Tuning an antibody Fv against a Pseudomonas SMI1/KNR4 family protein

The target, an SMI1/KNR4 family protein from Pseudomonas: MSRLEKLLSISGEPLALPDTLDARSRDLAGTRADELESLLLRRNGFYAFESALHVFATGATAPGSESSLQQWNAPELWRFEFPELEEAPVLFFAEDVFGVQFCLRQGQVHTFEPETGKFEYLADDLEGWAAEILADYKFLTGWPLANAWQALHGPLAQGQRLLPITGFAFGGAFAVENLRTGDAIEGMRYRGYIAQQMKGMAAGTVVKLTVS

The starting Fv, numbered sequentially along each chain: VH: EVQLQQSGPELVQPGASVKISCKTSGYTFTNYIMHWVKQSHGKSLEWIGGIFPLPDLISYKQSFKDKATLTVDKSSSTAYMELNSLTSEDSAVYYCATDYKGYWGQGTLVTVSA VL: DILLTQSPAILSVSPGERVSFSCRASQSISYRLHWFQQRINGSPRLLIEYASTSASGIPSRFSGSGSGTDFTLTINSVESEDIADYYCQQTNEYPLTFGSGTKLEIK

Structure prediction before any mutation:
Amino acid sequence: MSRLEKLLSISGEPLALPDTLDARSRDLAGTRADELESLLLRRNGFYAFESALHVFATGATAPGSESSLQQWNAPELWRFEFPELEEAPVLFFAEDVFGVQFCLRQGQVHTFEPETGKFEYLADDLEGWAAEILADYKFLTGWPLANAWQALHGPLAQGQRLLPITGFAFGGAFAVENLRTGDAIEGMRYRGYIAQQMKGMAAGTVVKLTVS
Amino acid sequence: EVQLQQSGPELVQPGASVKISCKTSGYTFTNYIMHWVKQSHGKSLEWIGGIFPLPDLISYKQSFKDKATLTVDKSSSTAYMELNSLTSEDSAVYYCATDYKGYWGQGTLVTVSA
Amino acid sequence: DILLTQSPAILSVSPGERVSFSCRASQSISYRLHWFQQRINGSPRLLIEYASTSASGIPSRFSGSGSGTDFTLTINSVESEDIADYYCQQTNEYPLTFGSGTKLEIK
Repeated sequence: MSRLEKLLSISGEPLALPDTLDARSRDLAGTRADELESLLLRRNGFYAFESALHVFATGATAPGSESSLQQWNAPELWRFEFPELEEAPVLFFAEDVFGVQFCLRQGQVHTFEPETGKFEYLADDLEGWAAEILADYKFLTGWPLANAWQALHGPLAQGQRLLPITGFAFGGAFAVENLRTGDAIEGMRYRGYIAQQMKGMAAGTVVKLTVS
Repeated sequence: EVQLQQSGPELVQPGASVKISCKTSGYTFTNYIMHWVKQSHGKSLEWIGGIFPLPDLISYKQSFKDKATLTVDKSSSTAYMELNSLTSEDSAVYYCATDYKGYWGQGTLVTVSA
Repeated sequence: DILLTQSPAILSVSPGERVSFSCRASQSISYRLHWFQQRINGSPRLLIEYASTSASGIPSRFSGSGSGTDFTLTINSVESEDIADYYCQQTNEYPLTFGSGTKLEIK
């Protein structure tokens, strides 16, 4: 059994009927386009690890449902907050419970941290990505905090992620007390906006630290 | 329920200073930039500056750099703007506005008497 | 500084008409353009954020479009409560700036 097959065997139901990638998603995915499409034809979007991992479905989704792969990667949704995303093709196909993204980039799988705008290599392909997820799901999906938070507050709704009250990059604790539910789109926009504002404040304006 | 409650109107003499408060509730104060905006009578909105409470970063429009001082009190979730050396050109309504879903305070009228 | 030019300065329309507000930026601001309504004696109220996303609780008759330098706010069917000044704001770079506003009047 491949690592992708094993991941699917412990994952939730498909979010949509099998479908193919549109032309833009294929262009952004590059050499991994056929591989991602094959995965989504087997299971078109899903949650795993008690909502901690979310893989986006391609194709049309019901009105008012969570974002499709195409919508999630649309320039106007949240990608505009990160100018570096226009330098080379990147397709975001999955996310952890905090909204850290998994993406196809440079023919590989990378993570993307929205609080910092940084990419980190994770795997050479989707089989490797599934292997990494299965080996280290606690850190790569955020399952321990997803489980603890949902035990206290009830199930996390579709389209919601657990967002830090105090950003992790600002020293916020990885603890239930530092988490709130928030809309996934708003979470990406907020963190992208803050990253751009901090860059702008550091680069061109008077910056004064206030100690309280 | 999100609230931004500003301090009341100020009638002051030229050369004085005023400190406007903006007390917030209903969201996580430290995670969002608080902006201050001036609206003179018959004029558009003018951004004065913003303060990001958690990292304690502050940015000012250049024309307000020596006029306004932004501070916060994290323990009371309150933002402050002090305007110094007031002149009649400083007479305006001043707003606080949070980046959290774009909420604004009710405004504070500052009148600098001749 | 990024200049936002709103046109026209005044719109006079009848109830039920479709109306559009224009905001043009002096340089590209991507999608970082927001629309506010200010009724007489009121505070600004966020209508549309990031060019096209409706704020919470905003009637569906309000919509926004555009990117780059040209942006439009549309009221599909104007109601009497929509009498207000409308401002665009950019958040692409500091200093943050506002347009000069468009006043909506009902005939």

None of these binders was made or tested, so all structures and effects on binding are predictions.

The first step was H:T28W/H:F52I/L:T91V (H: and L: mark the heavy and light chains; target residues are unprefixed). H:T28 rested on I165, H:F52 lay against F170, I194 and M198, and the L:T91 backbone hydrogen-bonded to Q197. The trio was predicted to diminish binding, and no reliable pose emerged. Isoleucine may have covered that hydrophobic patch less well than a ring.

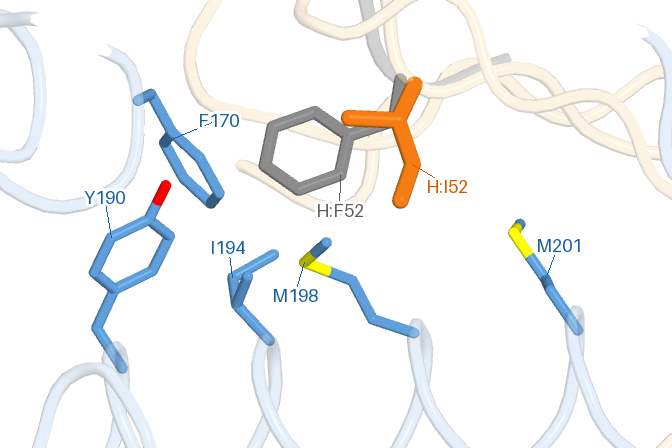
H:F52I near F170, I194 and M198, with the old side chain gray, the new one orange and target residues blue. Only one of the repeated predictions is pictured each time, with dashes for its possible hydrogen bonds; the text follows the consensus of the predictions, so the two can differ.

Step 2 tried H:I58P/L:Y31L/L:Y94K on the starting design. H:I58 touched K208, L:Y31 covered P75, E76 and F80, and L:Y94 hydrogen-bonded to Q197 while reaching G200, M201 and T205. This was expected to be a much weaker binder and could not be placed with confidence. Losing the rings or constraining CDR-H2 with proline could each have contributed.

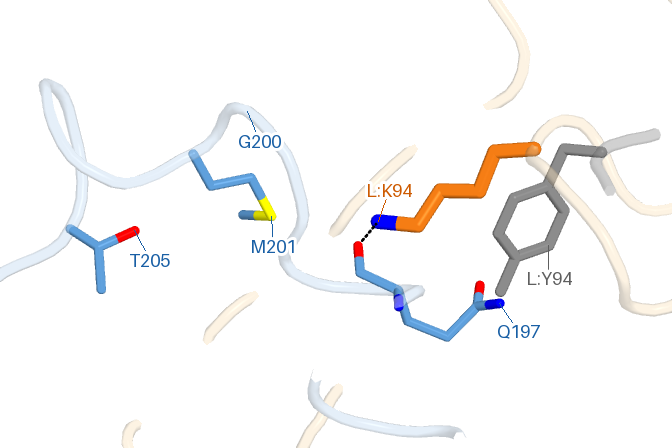
L:Y94K beside Q197, G200, M201 and T205.

Step 3, H:G50H, replaced a CDR-H2 glycine that only grazed M201. Predicted binding diminished sharply, leaving the pose uncertain. Glycine has no side chain, and there was probably no room for an imidazole here.

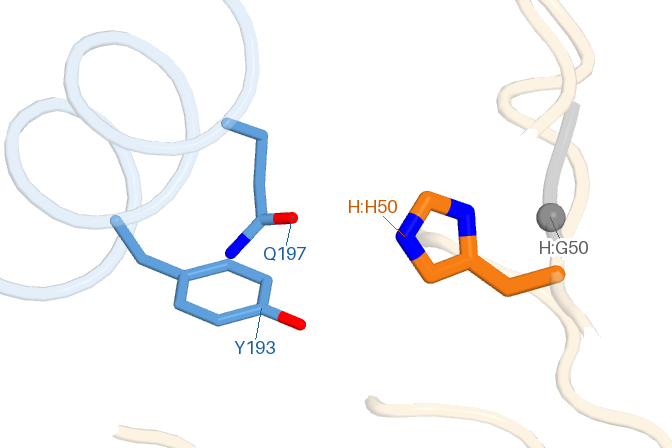
H:G50H with Y193 and Q197.

Step 4 combined H:N31M/H:I58H/L:Y94L. H:N31 hydrogen-bonded to the I165 backbone and, through its own backbone, to Y190; H:I58 still lay by K208, and L:Y94 by Q197 and M201. The combination was predicted to boost binding and became the running best. H:M31 leaned on I165 and R180, H:H58 hydrogen-bonded to the K208 backbone, and L:L94 kept contact with Q197 and M201. Y190 found new hydrogen-bond partners in H:D99 and the H:I33 backbone, which may have offset the bonds lost.

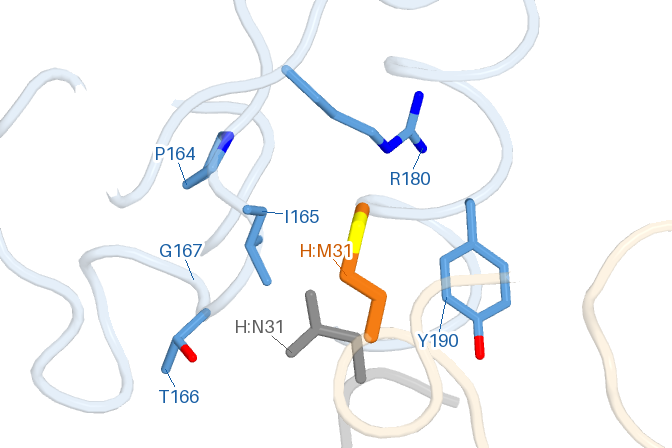
H:N31M among I165, T166, R180 and Y190.

In step 5, L:S30P altered a CDR-L1 serine at the fringe of F80. Predicted binding was essentially unchanged, so the running best stood. Proline stayed just as peripheral, and a new contact between L:R32 and E81 apparently added little.

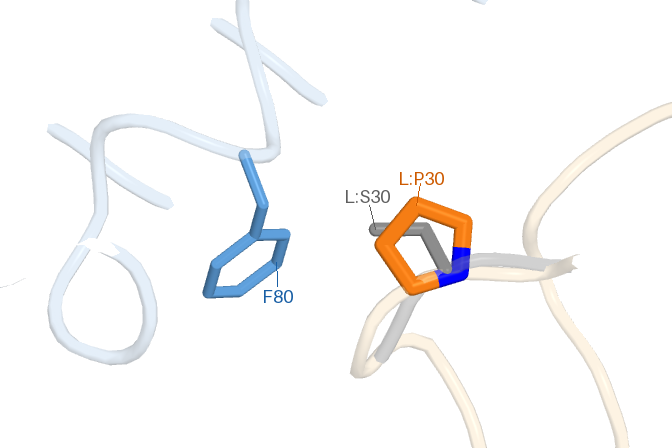
L:S30P next to F80.

Step 6 was H:P55K, at a CDR-H2 proline lying against F170. This one mutation was predicted to boost binding greatly and was carried forward. Lysine still met F170, but the pose shifted: H:M31 left I165 for T166 and F170, and its backbone hydrogen-bonded to Y190 as H:D99 lost that bond. Removing proline plausibly let the loop settle differently, while lysine's aliphatic stem could still cover the ring.

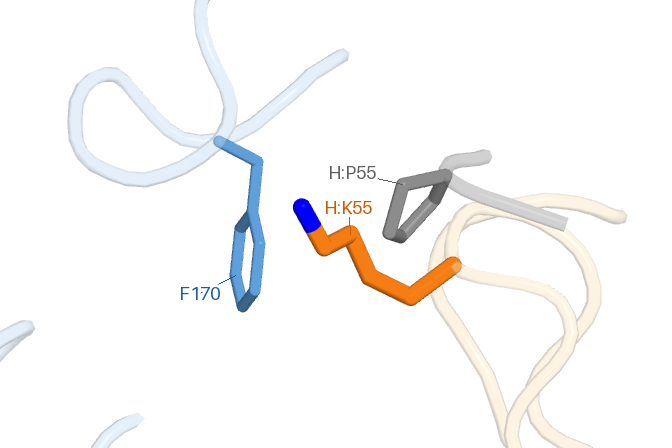
H:P55K against F170.

Step 7, L:N92Q, lengthened a CDR-L3 side chain that had no persistent target contact. The variant was expected to bind about as well as the running best and was not kept. Glutamine did not engage the target either.

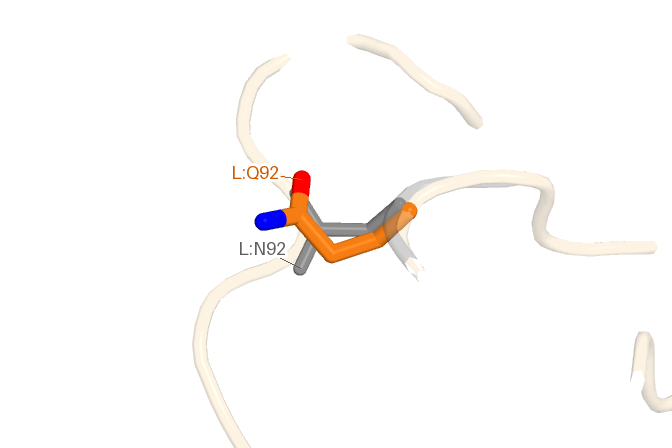
L:N92Q, with no target residue close enough to draw.

Step 8 introduced H:Y32K/H:F52G/L:L96Q. H:Y32 lay against Y190, H:F52 now spanned F170, I194, M198 and M201, and L:L96 brushed Q197. A far weaker binder was expected, with no dependable pose. Stripping aromatic rings from this hydrophobic surface was the likely cost, although no mutation was isolated.

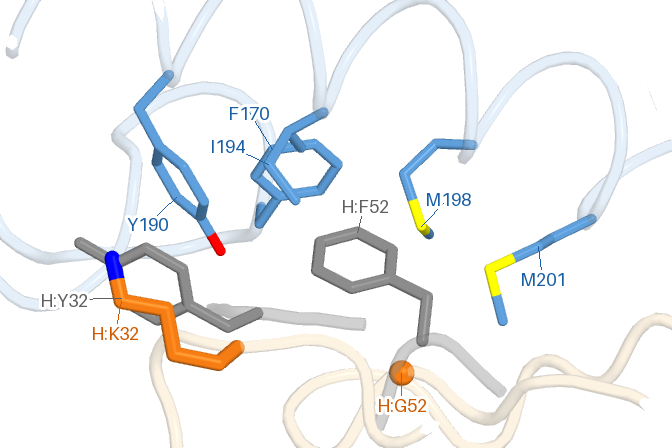
H:F52G and H:Y32K facing F170, Y190, I194, M198 and M201.

Step 9 brought H:T28S/H:T30Q/H:L54A. H:T28 sat on I165, H:T30 had no lasting contact, and H:L54 touched F170. Together they were predicted to boost binding, giving a new running best. H:S28 hydrogen-bonded to the I165 backbone, H:Q30 remained unengaged, and H:A54 still reached F170, while H:H58 gained contact with A202. The smaller side chains may have allowed a closer fit, but the gain belonged to the set.

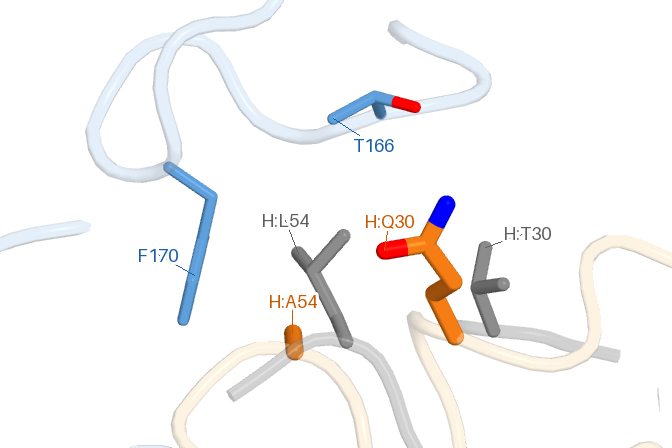
H:L54A and H:T30Q near T166 and F170.

Step 10 tried H:Y32A/H:K55M/L:L96Y, at residues that respectively leaned on Y190, lay against F170 and skimmed Q197. These were predicted to diminish binding severely. H:M55 kept F170 and L:Y96 hydrogen-bonded to Y193 and Q197, but H:A32 hardly reached Y190. The pose moved, separating H:L57 from A203 and H:H58 from A202. Those losses probably outweighed the new hydrogen bonds.

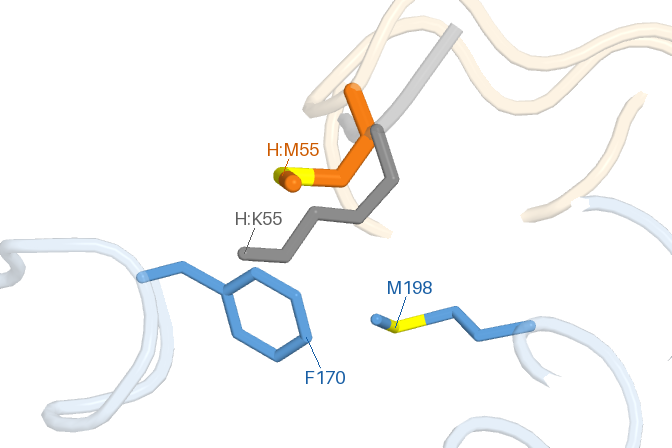
H:K55M beside F170 and M198.

In step 11, H:I51V/H:A54N/L:Y31W changed residues lying marginally by M201, against F170, and over E76 and F80, respectively. The result was expected to be a much weaker binder. H:V51 lost touch, L:W31 added P75, and H:N54 traded F170 for hydrogen bonds to T166 and the I165 backbone. In the shifted pose, H:M31 gave up T166, F170 and Y190 for P164, I165 and R180. Uncovering F170 may have cost more than the polar contacts returned.

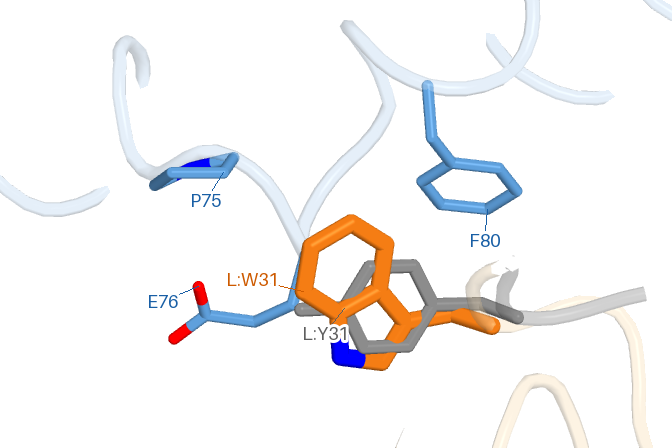
L:Y31W over P75, E76 and F80.

Step 12 was H:H58I/L:Y50V/L:L94V. By then H:H58 hydrogen-bonded to the backbones of A202 and G204, L:Y50 hydrogen-bonded to E81 between F80 and R189, and L:L94 rested on G200. Binding was predicted to diminish. H:I58 and L:V94 made only glancing contacts, and L:V50 retained just F80. The lost hydrogen bonds were a plausible cause, and easing a like-charge approach between L:E49 and E186 did not compensate.

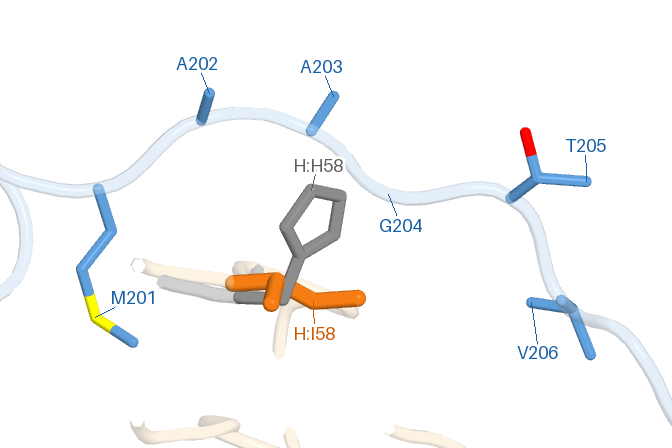
H:H58I along the target loop from M201 to V206.

Step 13 made H:S28V/L:Y31R/L:R32K. H:S28 hydrogen-bonded to the I165 backbone, L:Y31 covered E76 and F80, and L:R32 lay on F80, hydrogen-bonding to its backbone and forming a salt bridge with E81. A large drop in binding was predicted. H:V28 met R180 instead, L:R31 kept only E76, and L:K32 preserved the salt bridge but lost the hydrogen bond. The pose shifted, again taking H:M31 off T166 and F170. Positive charge alone apparently could not hold this arrangement.

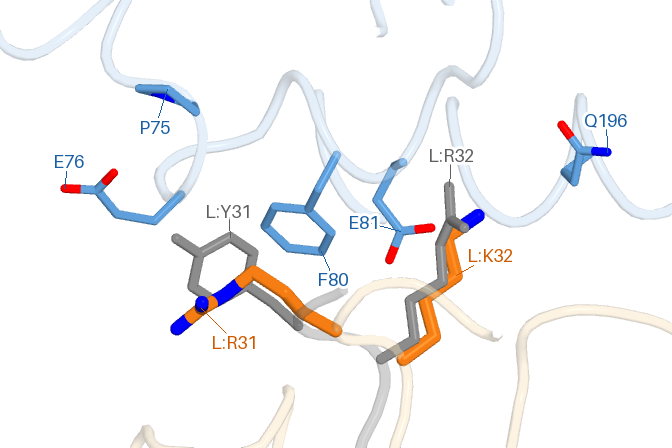
L:R32K and L:Y31R near E76, F80 and E81.

Step 14 tried H:F52A/H:L57V/L:R32N. H:F52 occupied the patch around F170 and I194, H:L57 touched M198, M201 and A203, and L:R32 held F80 and E81. The variant was expected to be a far weaker binder, and its placement was unreliable. Shortening these side chains probably weakened both the hydrophobic center and the charged edge.

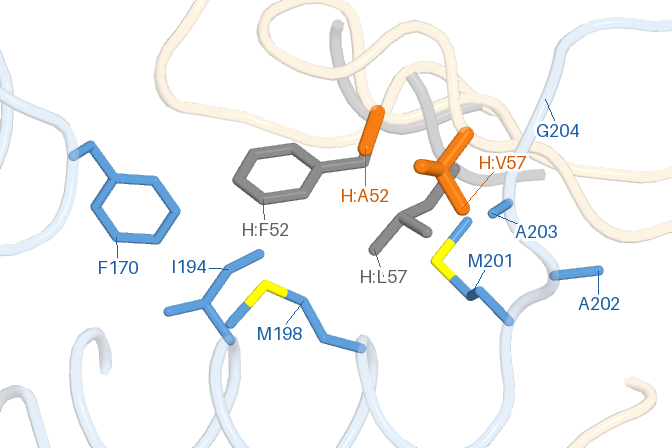
H:L57V and H:F52A, laid onto the earlier design's pose, near F170, I194, M198 and M201.

The best design overall came from step 9 and carried H:T28S/H:T30Q/H:N31M/H:L54A/H:P55K/H:I58H/L:Y94L. It had a confidently modelled interface and was expected to be a much stronger binder than the start.

Its sequence: VH: EVQLQQSGPELVQPGASVKISCKTSGYSFQMYIMHWVKQSHGKSLEWIGGIFPAKDLHSYKQSFKDKATLTVDKSSSTAYMELNSLTSEDSAVYYCATDYKGYWGQGTLVTVSA VL: DILLTQSPAILSVSPGERVSFSCRASQSISYRLHWFQQRINGSPRLLIEYASTSASGIPSRFSGSGSGTDFTLTINSVESEDIADYYCQQTNELPLTFGSGTKLEIK

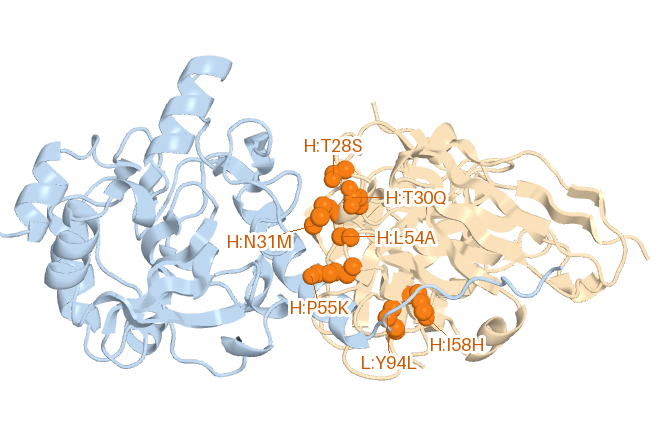
The whole final complex, with the target pale blue, the binder pale orange and the changed side chains as orange spheres.

The predictions favor hydrophobic cover for F170, I194, M198 and M201, supplied by H:M31, H:I33, H:F52, H:A54 and H:L57, with a ring at H:Y32 against Y190. Lysine in place of H:P55 was the only gain traced to a single mutation; most other preferences are inferred from combinations. Around that center, they favor hydrogen bonds from H:S28 to the I165 backbone, H:H58 to the A202–G204 backbone, H:D99 to Y193 and the L:T91 backbone to Q197. The F80/E81 patch appears to want tyrosines at L:31 and L:50 and arginine at L:32. The changes to avoid are bulk at H:G50, smaller residues at H:F52, loss of the H:Y32 ring, and extra hydrogen bonds that come at the expense of the fit around F170 or A202.